# Recognition of a Bacteroidota NAD(P)-binding protein by a minibinder

The target, an NAD(P)-binding domain-containing protein from Bacteroidota: MKNIKKVAVLGGGGRTGNYLVNQLLKEGFSIKLLLRNPESFSIQSSQIEIIKGDALELKSIQSLLKDCDAVLSTIGQRKDEPLVASAATQNILQVMSNYGIERYLLLAGLNIDTPFDKKSEKTQMATDWMKANFSIIQEDRQKAYDLLVESDINWTQVRVPFIEFTDLSSEIVVNVEDCLGDKISAIAIAQFMIREMTESKFSQQSPFISAV

The starting minibinder, 65 residues long: SEEQEAKNKRVYKKFAKSIKDFIKEKGTNKEAANIFLNALELAYEKGTLYFFLFGDPEDKNSSSF

Co-folded model of the target and the binder:
């Protein structure tokens, strides 16, 4: 395992992203953080270097990833830009290749399909409903997954159900075929992503995680 | 804001109806659909409906309907 000291973070300004940034600081990592609107970001630390920019701009990704050992993303959907997932992924993968960065983790929802899935009726219903009601966004997120599969990097796509924004951590279950639980805490997501970043137990896989 | 709360409630009611109609139209298992409906209702009650559906945006303008 390559020694990871400096971590590039996308989506760190969001609610889940704040938990991830705080957990990275607690565990002693240095952070380069991409923010579209840095003035609204409230976490202060000498271990955070803020890059003002947009994941849809290649130059922003170049500045963010320079000198980083790994990339973590909690980017969510944008109101008026339905193709964020594929465009951001394309930029990230290109720059990772140019800089020789191998480790990438991203947070995703239940509704992405993989050939390894054995989704229960619950998980399949959520997937089908999203496909029926938000087809453009769903197709774009599926395209972003396809880009990861076609790449050679060490990616892990963490799929989650309903996120609770709480500091209370609980045991989680990890399953590559189905989401077994109905919810997960943001702190558990952060802890899992950081542990998986270093341990690489789910290289090129898309595990579901949820609370026991 | 009262205006935003009213809008959130209208959006919640629309999606809840959509799930019920989805059962009728697609023959979806009612138990599985009720689990999803309960998750949707919980997200609405906690003020996190947008995040439940679309993930966690970085931007205030992207965090609401």
């Amino acid at each position: 395992m390559k020694n990871i000291k400096k971590v590039a973070v996308l989506g760190g300004g969001g609610r889940t992203g704040n938990y991830l940034v705080n957990q990275l600081l607690k565990e002693g990592f240095s952070i380069k953080l991409l923010l579209r609107n840095p003035e609204s970001f409230s976490i202060q630390s000498s271990q955070i270097e803020i890059i003002k920019g947009d994941a849809l701009e290649l130059k922003s990704i170049q500045s963010l990833l320079k000198d980083c050992d790994a990339v973590l993303s909690t980017i969510g959907q944008r109101k008026d830009e339905p193709l964020v997932a594929s465009a951001a992924t394309q930029n990230i993968l290109q720059v990772m290749s140019n800089y020789g960065i191998e480790r990438y983790l991203l947070l995703a929802g239940l509704n992405i399909d993989t050939p390894f899935d054995k989704k229960s009726e619950k998980t399949q219903m959520a997937t089908d409903w999203m496909k029926a009601n938000f087809s453009i966004i769903q197709e774009d997120r599926q395209k972003a997954y396809d880009l990861l599969v076609e790449s050679d990097i060490n990616w892990t796509q963490v799929r989650v159900p309903f996120i609770e924004f709480t500091d209370l951590s609980s045991e989680i279950v990890v399953n590559v075929e189905d989401c077994l639980g109905d919810k997960i805490s943001a702190i558990a997501i952060a802890q899992f992503m950081i542990r998986e970043m270093t341990e690489s137990k789910f290289s090129q896989q898309s595990p579901f995680i949820s609370a026991v | 804001s009262e205006e935003q709360e009213a809008k959130n409630k209208r959006v919640y009611k629309k999606f809840a109806k959509s799930i019920k109609d989805f059962i009728k139209e697609k023959g979806t298992n009612k138990e599985a659909a009720n689990i999803f409906l309960n998750a949707l209702e919980l997200a609405y009650e906690k003020g996190t409906l947008y995040f439940f559906l679309f993930g966690d945006p970085e931007d205030k303008n992207s965090s609401s309907f």

The binder's first two helices lie against a helical stretch of the target from E121 to N133, while its second and third cover target F162 and F165. The loop after helix 3 reaches the target's glycine-rich segment around G14, R15 and T16. All structures here are computed predictions, as are the effects judged from their interfaces; nothing is measured. Each mutant is made from, and compared with, the current lead, meaning the best design so far.

## The glycine-rich segment and the face around target W129

The first mutation is D56A. In the binder's loop, D56 rests against target G14, R15 and T16, hydrogen-bonding to the R15 and T16 backbone and the T16 side chain. Applied to the starting design, D56A is predicted to disfavor binding strongly. The mutant cannot be placed reliably on the target, plausibly because a methyl group neither fills this site nor accepts hydrogen bonds.

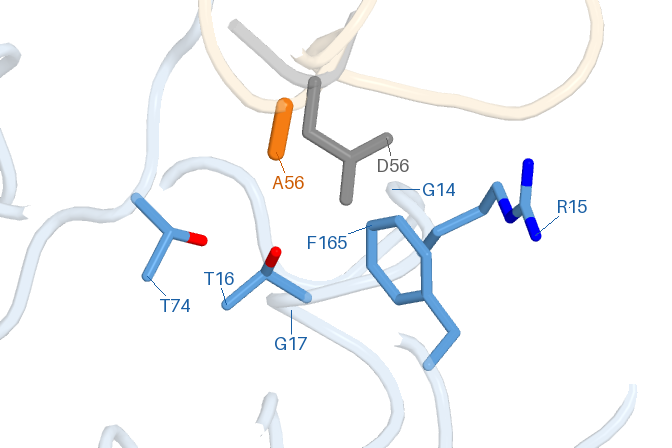
D56A, with the old side chain in gray, the new one in orange, and target residues including G14, R15 and T16 in blue. Dashes in these pictures mark polar contacts in a single prediction; the text goes by what most predictions agree on, which may be fewer bonds.

F15V alters a helix 1 residue whose ring lies against target W129 and F134. Modelled with the target, the variant is seemingly a much weaker binder. No dependable binding mode emerges; valine is probably too short to reach these aromatic partners.

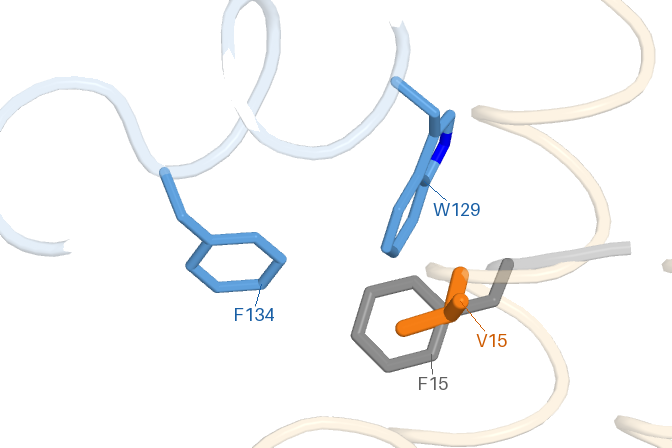
F15V beside target W129 and F134.

Two turns along the helix, F22I replaces a ring that contacts target D128 and W129. Predicted binding moves sharply downward, and the binder's placement is again uncertain. Isoleucine is still hydrophobic, so the likely problem is shape: it branches at the β-carbon and has less reach.

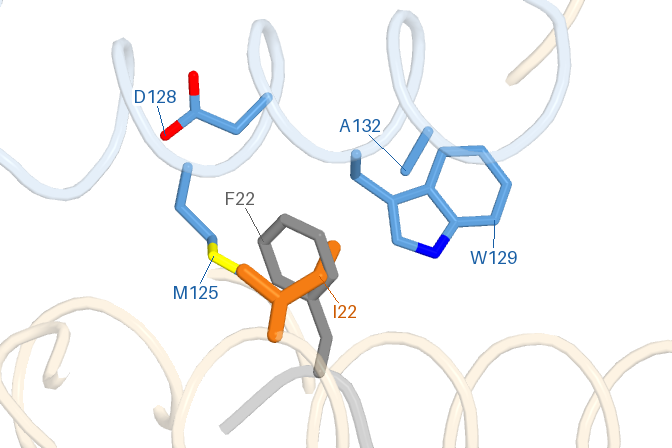
F22I with target M125, D128, W129 and A132.

## Around target R15 and E121

F51E, in binder helix 3, changes a residue lying against target R15 and F165. Applied to the starting design, it is predicted to favor binding, and this mutant becomes the current lead. E51 gives up F165 but forms a salt bridge with R15, suggesting that complementary charge is worth more here than a ring. Binder G47 and T48 also engage R15, and binder A39 meets target F162, although binder D59 loses its salt bridge to target R36.

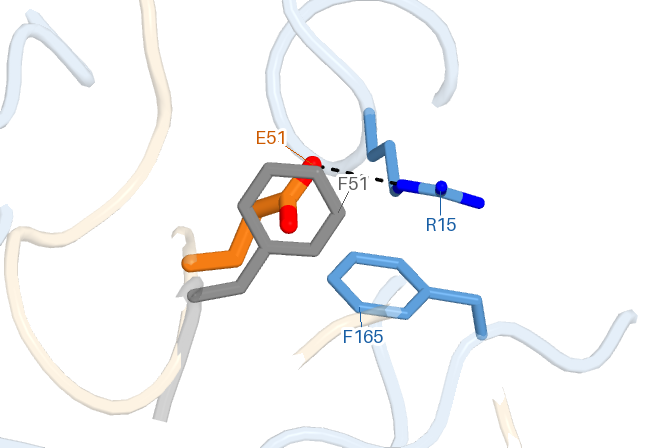
F51E next to target R15 and F165.

N29S lies in the loop between binder helices 1 and 2, where the lead's asparagine only grazes target E121. The modelled variant appears to bind more strongly and is carried forward. S29 hydrogen-bonds to E121 through both backbone and side chain, perhaps because a smaller residue lets the loop settle closer. Binder T28 now touches E121 too, binder Y50 bonds to the backbone of target Q77, and the D59 salt bridge returns.

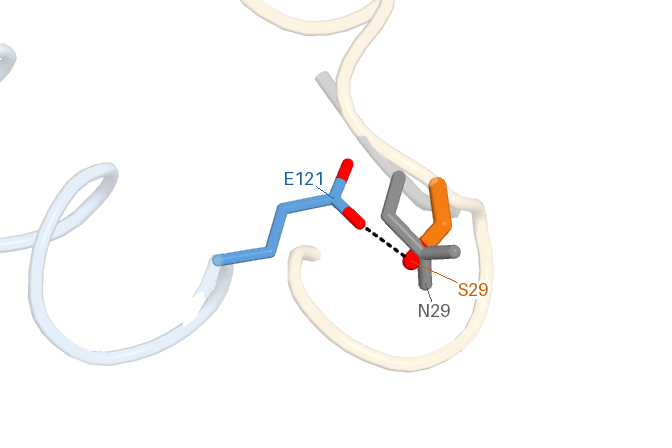
N29S and target E121.

D56E adds a methylene to the binder aspartate, which in this lead touches target G14 and bonds to the backbone of R15 and G76. The computed direction for binding is steeply downward. Glutamate keeps those partners and adds hydrogen bonds to target T16, so the contacts do not explain the loss. Strain in fitting the longer chain is one possibility.

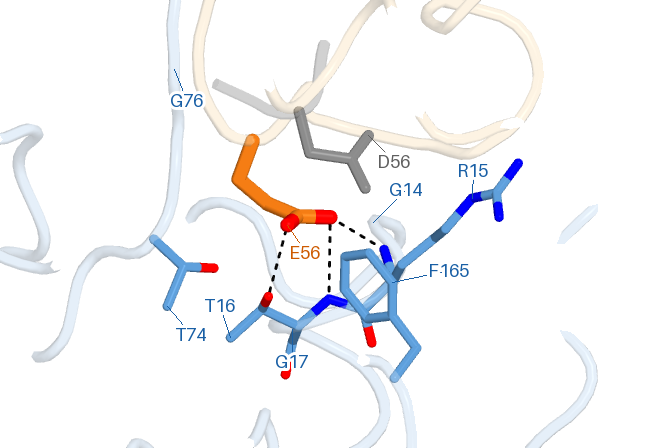
D56E among target G14, R15, T16, G17 and G76.

A32Q enlarges a helix 2 residue tucked against target E121 and K122. In the current lead, it is expected to disfavor binding heavily. Glutamine retains both partners and even bonds to the K122 backbone, leaving no obvious cause. The closely apposed helices may simply need a small residue here.

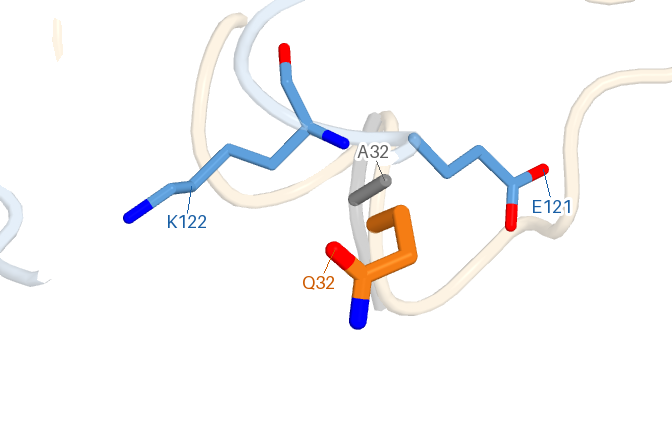
A32Q against target E121 and K122.

E51W exchanges the binder glutamate paired with target R15 for an indole. In the model, this variant looks a far weaker binder. W51 contacts target R15 and F165, as the original phenylalanine did, while binder A32 loses target K122 and binder Y50 loses its bond to target Q77. Both aromatics trail glutamate, which points to the value of the salt bridge.

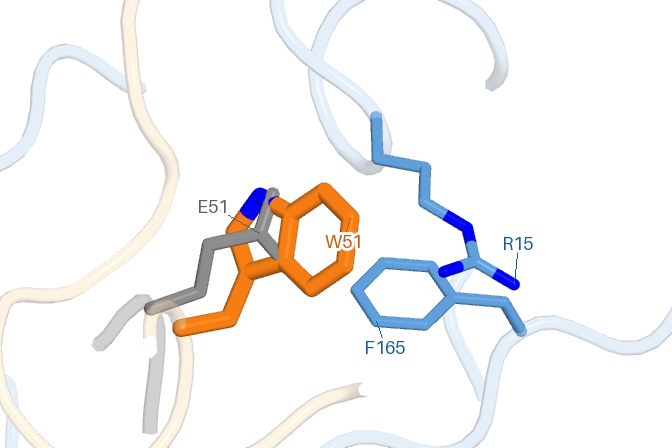
E51W with target R15 and F165.

## The helical face and the loop after binder helix 3

F36V shrinks a helix 2 side chain that spans target M125, A126 and W129. Predicted binding goes down. Valine reaches only M125, probably leaving the rest of this hydrophobic patch poorly covered.

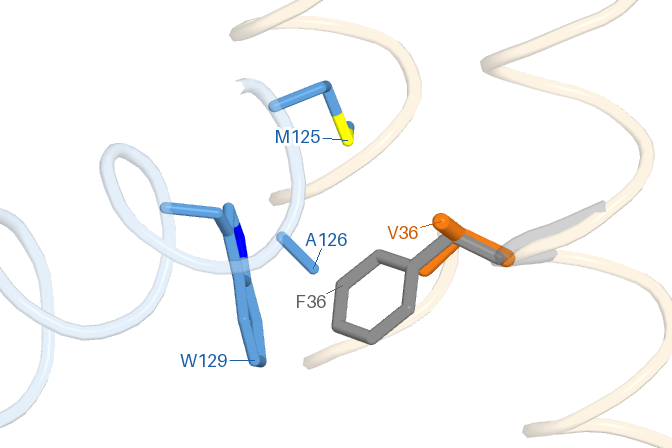
F36V facing target M125, A126 and W129.

D56H puts an imidazole in place of the binder carboxylate beside target G14 and the R15 backbone. Applied to the lead, it is predicted to disfavor binding greatly. Histidine keeps the backbone bond to target G76, but trades G14 and R15 for target T16, L107 and I163. Binder E58 gains contacts, while Y50 loses its hydrogen bond and D59 its salt bridge. The backbone NH groups at the start of a helix suit an anion, and histidine is presumably a poor substitute.

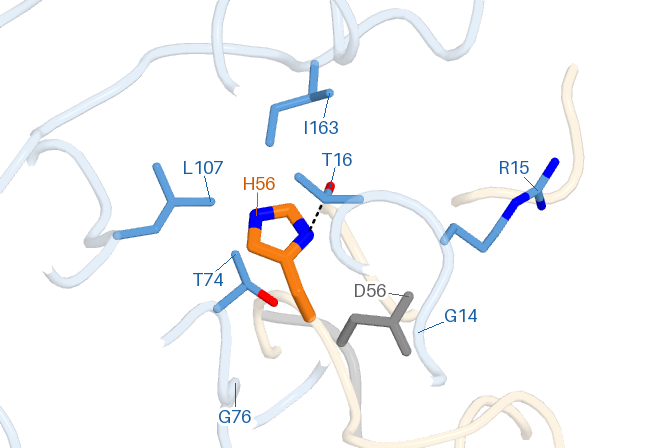
D56H near target R15, T16, G76, L107 and I163.

D59I changes a binder loop residue that pairs with target R36 and hydrogen-bonds to N37, but also sits near the like-charged target E81. The modelled variant is seemingly a weaker binder. I59 lies instead against target G14 and R15, with a backbone bond to G13, and binder E58 bonds to R36 and N37. This rearrangement apparently does not repay the lost salt bridge.

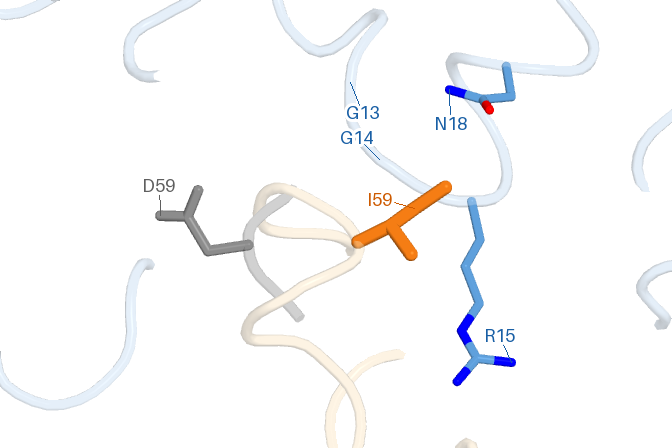
D59I, with the old binder superposed on the new pose, beside target G13, G14, R15 and N18.

I23A trims a helix 1 residue that has no consistent contact with the target. The predicted direction is upward, and the mutation joins F51E and N29S in the current lead. A23 now touches target M125, while binder D59 loses its bond to target N37. Removing bulk may let the helix seat more closely against the methionine.

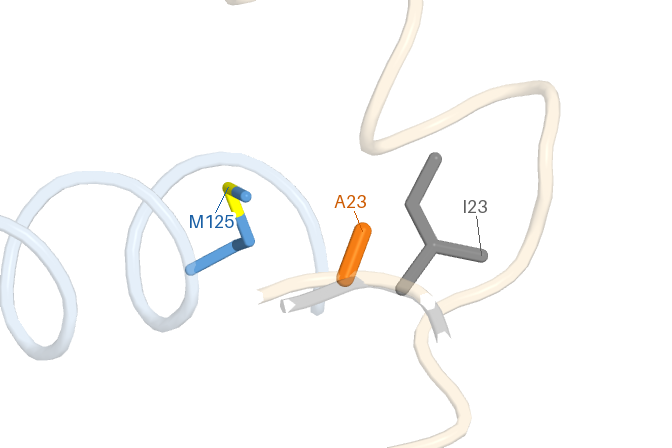
I23A and target M125.

F54N, in binder helix 3, replaces a ring nestled among target Q77, M130, F134 and I137. Applied to the new lead, it is computed to disfavor binding. The residue's backbone still bonds to target Q77 and R141, but the side-chain packing disappears. Binder L53 picks up F134, yet that seems insufficient to replace the buried ring.

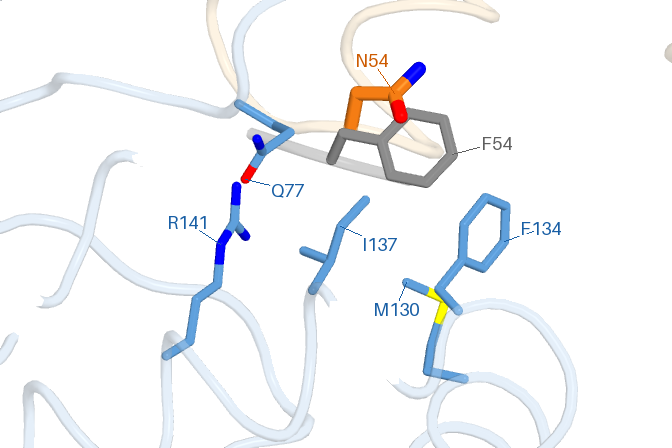
F54N amid target Q77, M130, F134, I137 and R141.

P57S alters a binder loop proline that only brushes target G14, G76 and Q77. Modelled in the complex, the variant seems no different as a binder, and the lead keeps proline. Serine makes similarly faint contact with target G13 and G14, suggesting that neither side chain contributes much.

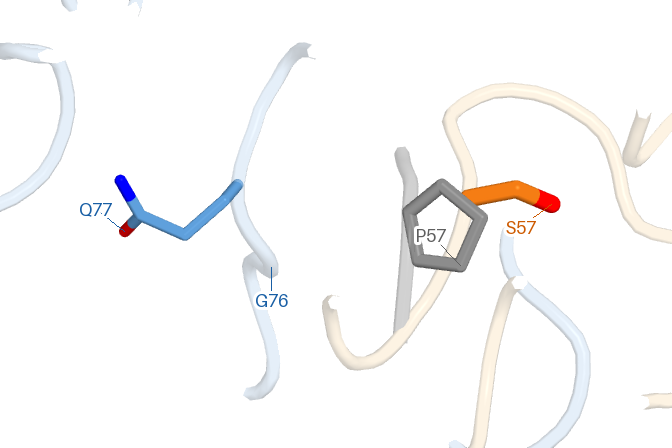
P57S near target G76 and Q77.

D56L substitutes a nonpolar side chain of similar shape for the binder aspartate, which now bonds to the backbone of target R15, T16 and G17. Expected binding moves downward. Leucine keeps the main-chain bond to target G76 and lies against T16, T74, L107 and I163. That packing may offer partial compensation, but every replacement tried suggests that aspartate's combination of charge and length fits best.

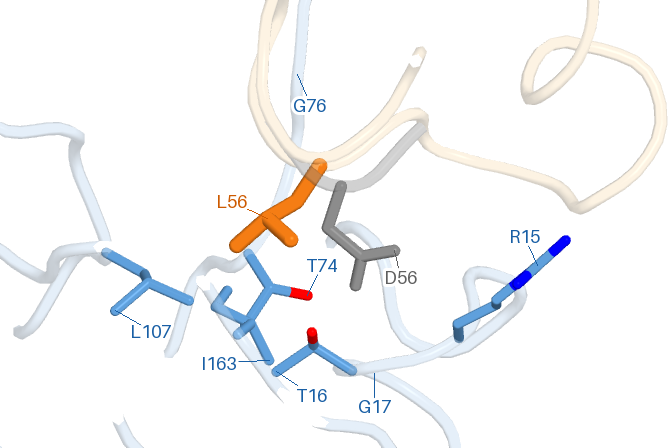
D56L among target T16, T74, G76, L107 and I163.

E58W replaces a binder glutamate that forms salt bridges with target R36 and R78 and a backbone bond with G14. In the current lead, it is predicted to disfavor binding. Tryptophan spreads over target R36, A55, I75, R78 and V84, but those polar links are gone. Between arginines, charge pairing probably outweighs broader packing.

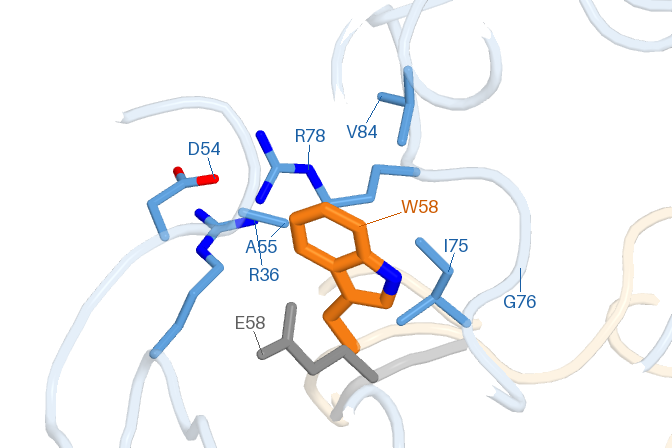
E58W with target R36, A55, I75, R78 and V84.

## Side chains over target M125 and W129

F36W enlarges the binder ring that covers target M125, A126 and W129. The modelled variant appears to bind about as well as the lead and is not adopted. Tryptophan keeps A126 and W129 and exchanges M125 for target M130. Taken with F36V, this suggests a need for a large side chain that either aromatic can meet.

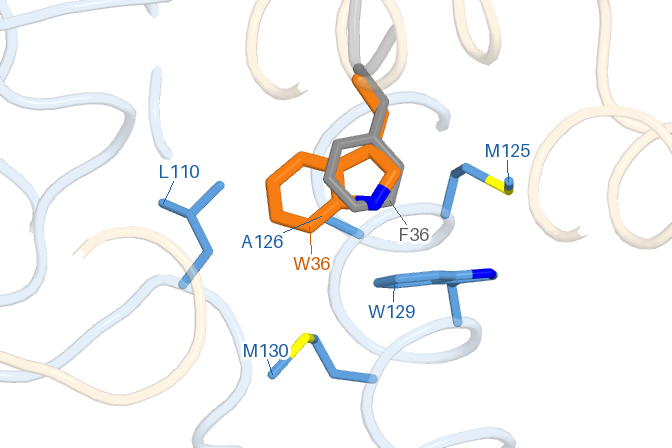
F36W beside target M125, A126, W129 and M130.

F22M puts a flexible chain in place of the binder ring that now contacts target M125, D128, W129 and A132. Predicted binding shows no clear movement, so the lead stands. Methionine holds all those partners except A132. Unlike isoleucine, it is long and unbranched, implying that reach and shape matter more here than aromaticity.

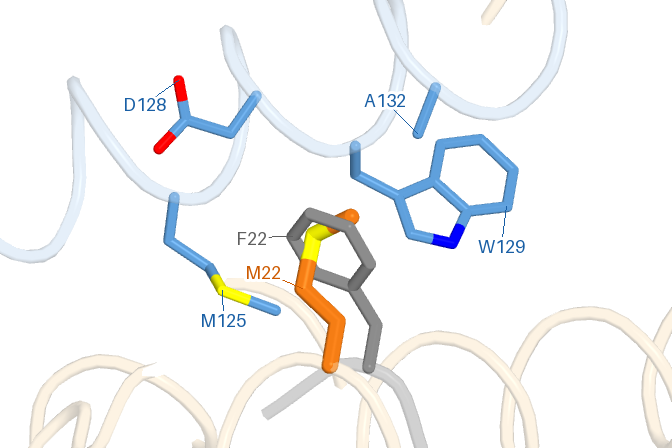
F22M against target M125, D128, W129 and A132.

## The whole interface

The best design overall combines I23A, N29S and F51E, and is predicted to bind far better than the start, with a confidently modelled interface.

Its sequence: SEEQEAKNKRVYKKFAKSIKDFAKEKGTSKEAANIFLNALELAYEKGTLYEFLFGDPEDKNSSSF

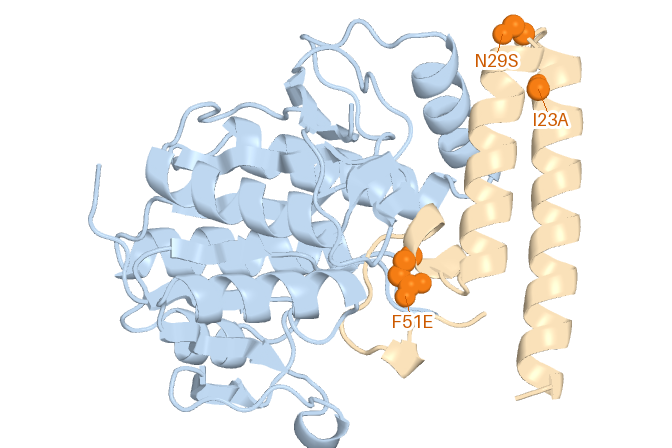
The final complex, with the target in pale blue, the binder in pale orange, and side chains that differ from the start as orange spheres.

On the target's hydrophobic face, around M125, W129 and F134, the predictions favor large nonpolar binder residues: phenylalanine at 15 and 54, phenylalanine or methionine at 22, and phenylalanine or tryptophan at 36. Beside these they favor small ones, with alanine at 23 and 32 and a serine at 29 that can hydrogen-bond to target E121.

Around the glycine-rich segment, they favor acidic binder residues: aspartate specifically at 56 for the target's backbone NH groups, glutamate at 51 for target R15, and carboxylates at 58 and 59 near target R36. Binder position 57 accepts proline or serine. The changes to avoid, on these predictions, are short or β-branched replacements for the large hydrophobic residues, extra bulk at 23 or 32, and trading a well-placed carboxylate for nonpolar surface.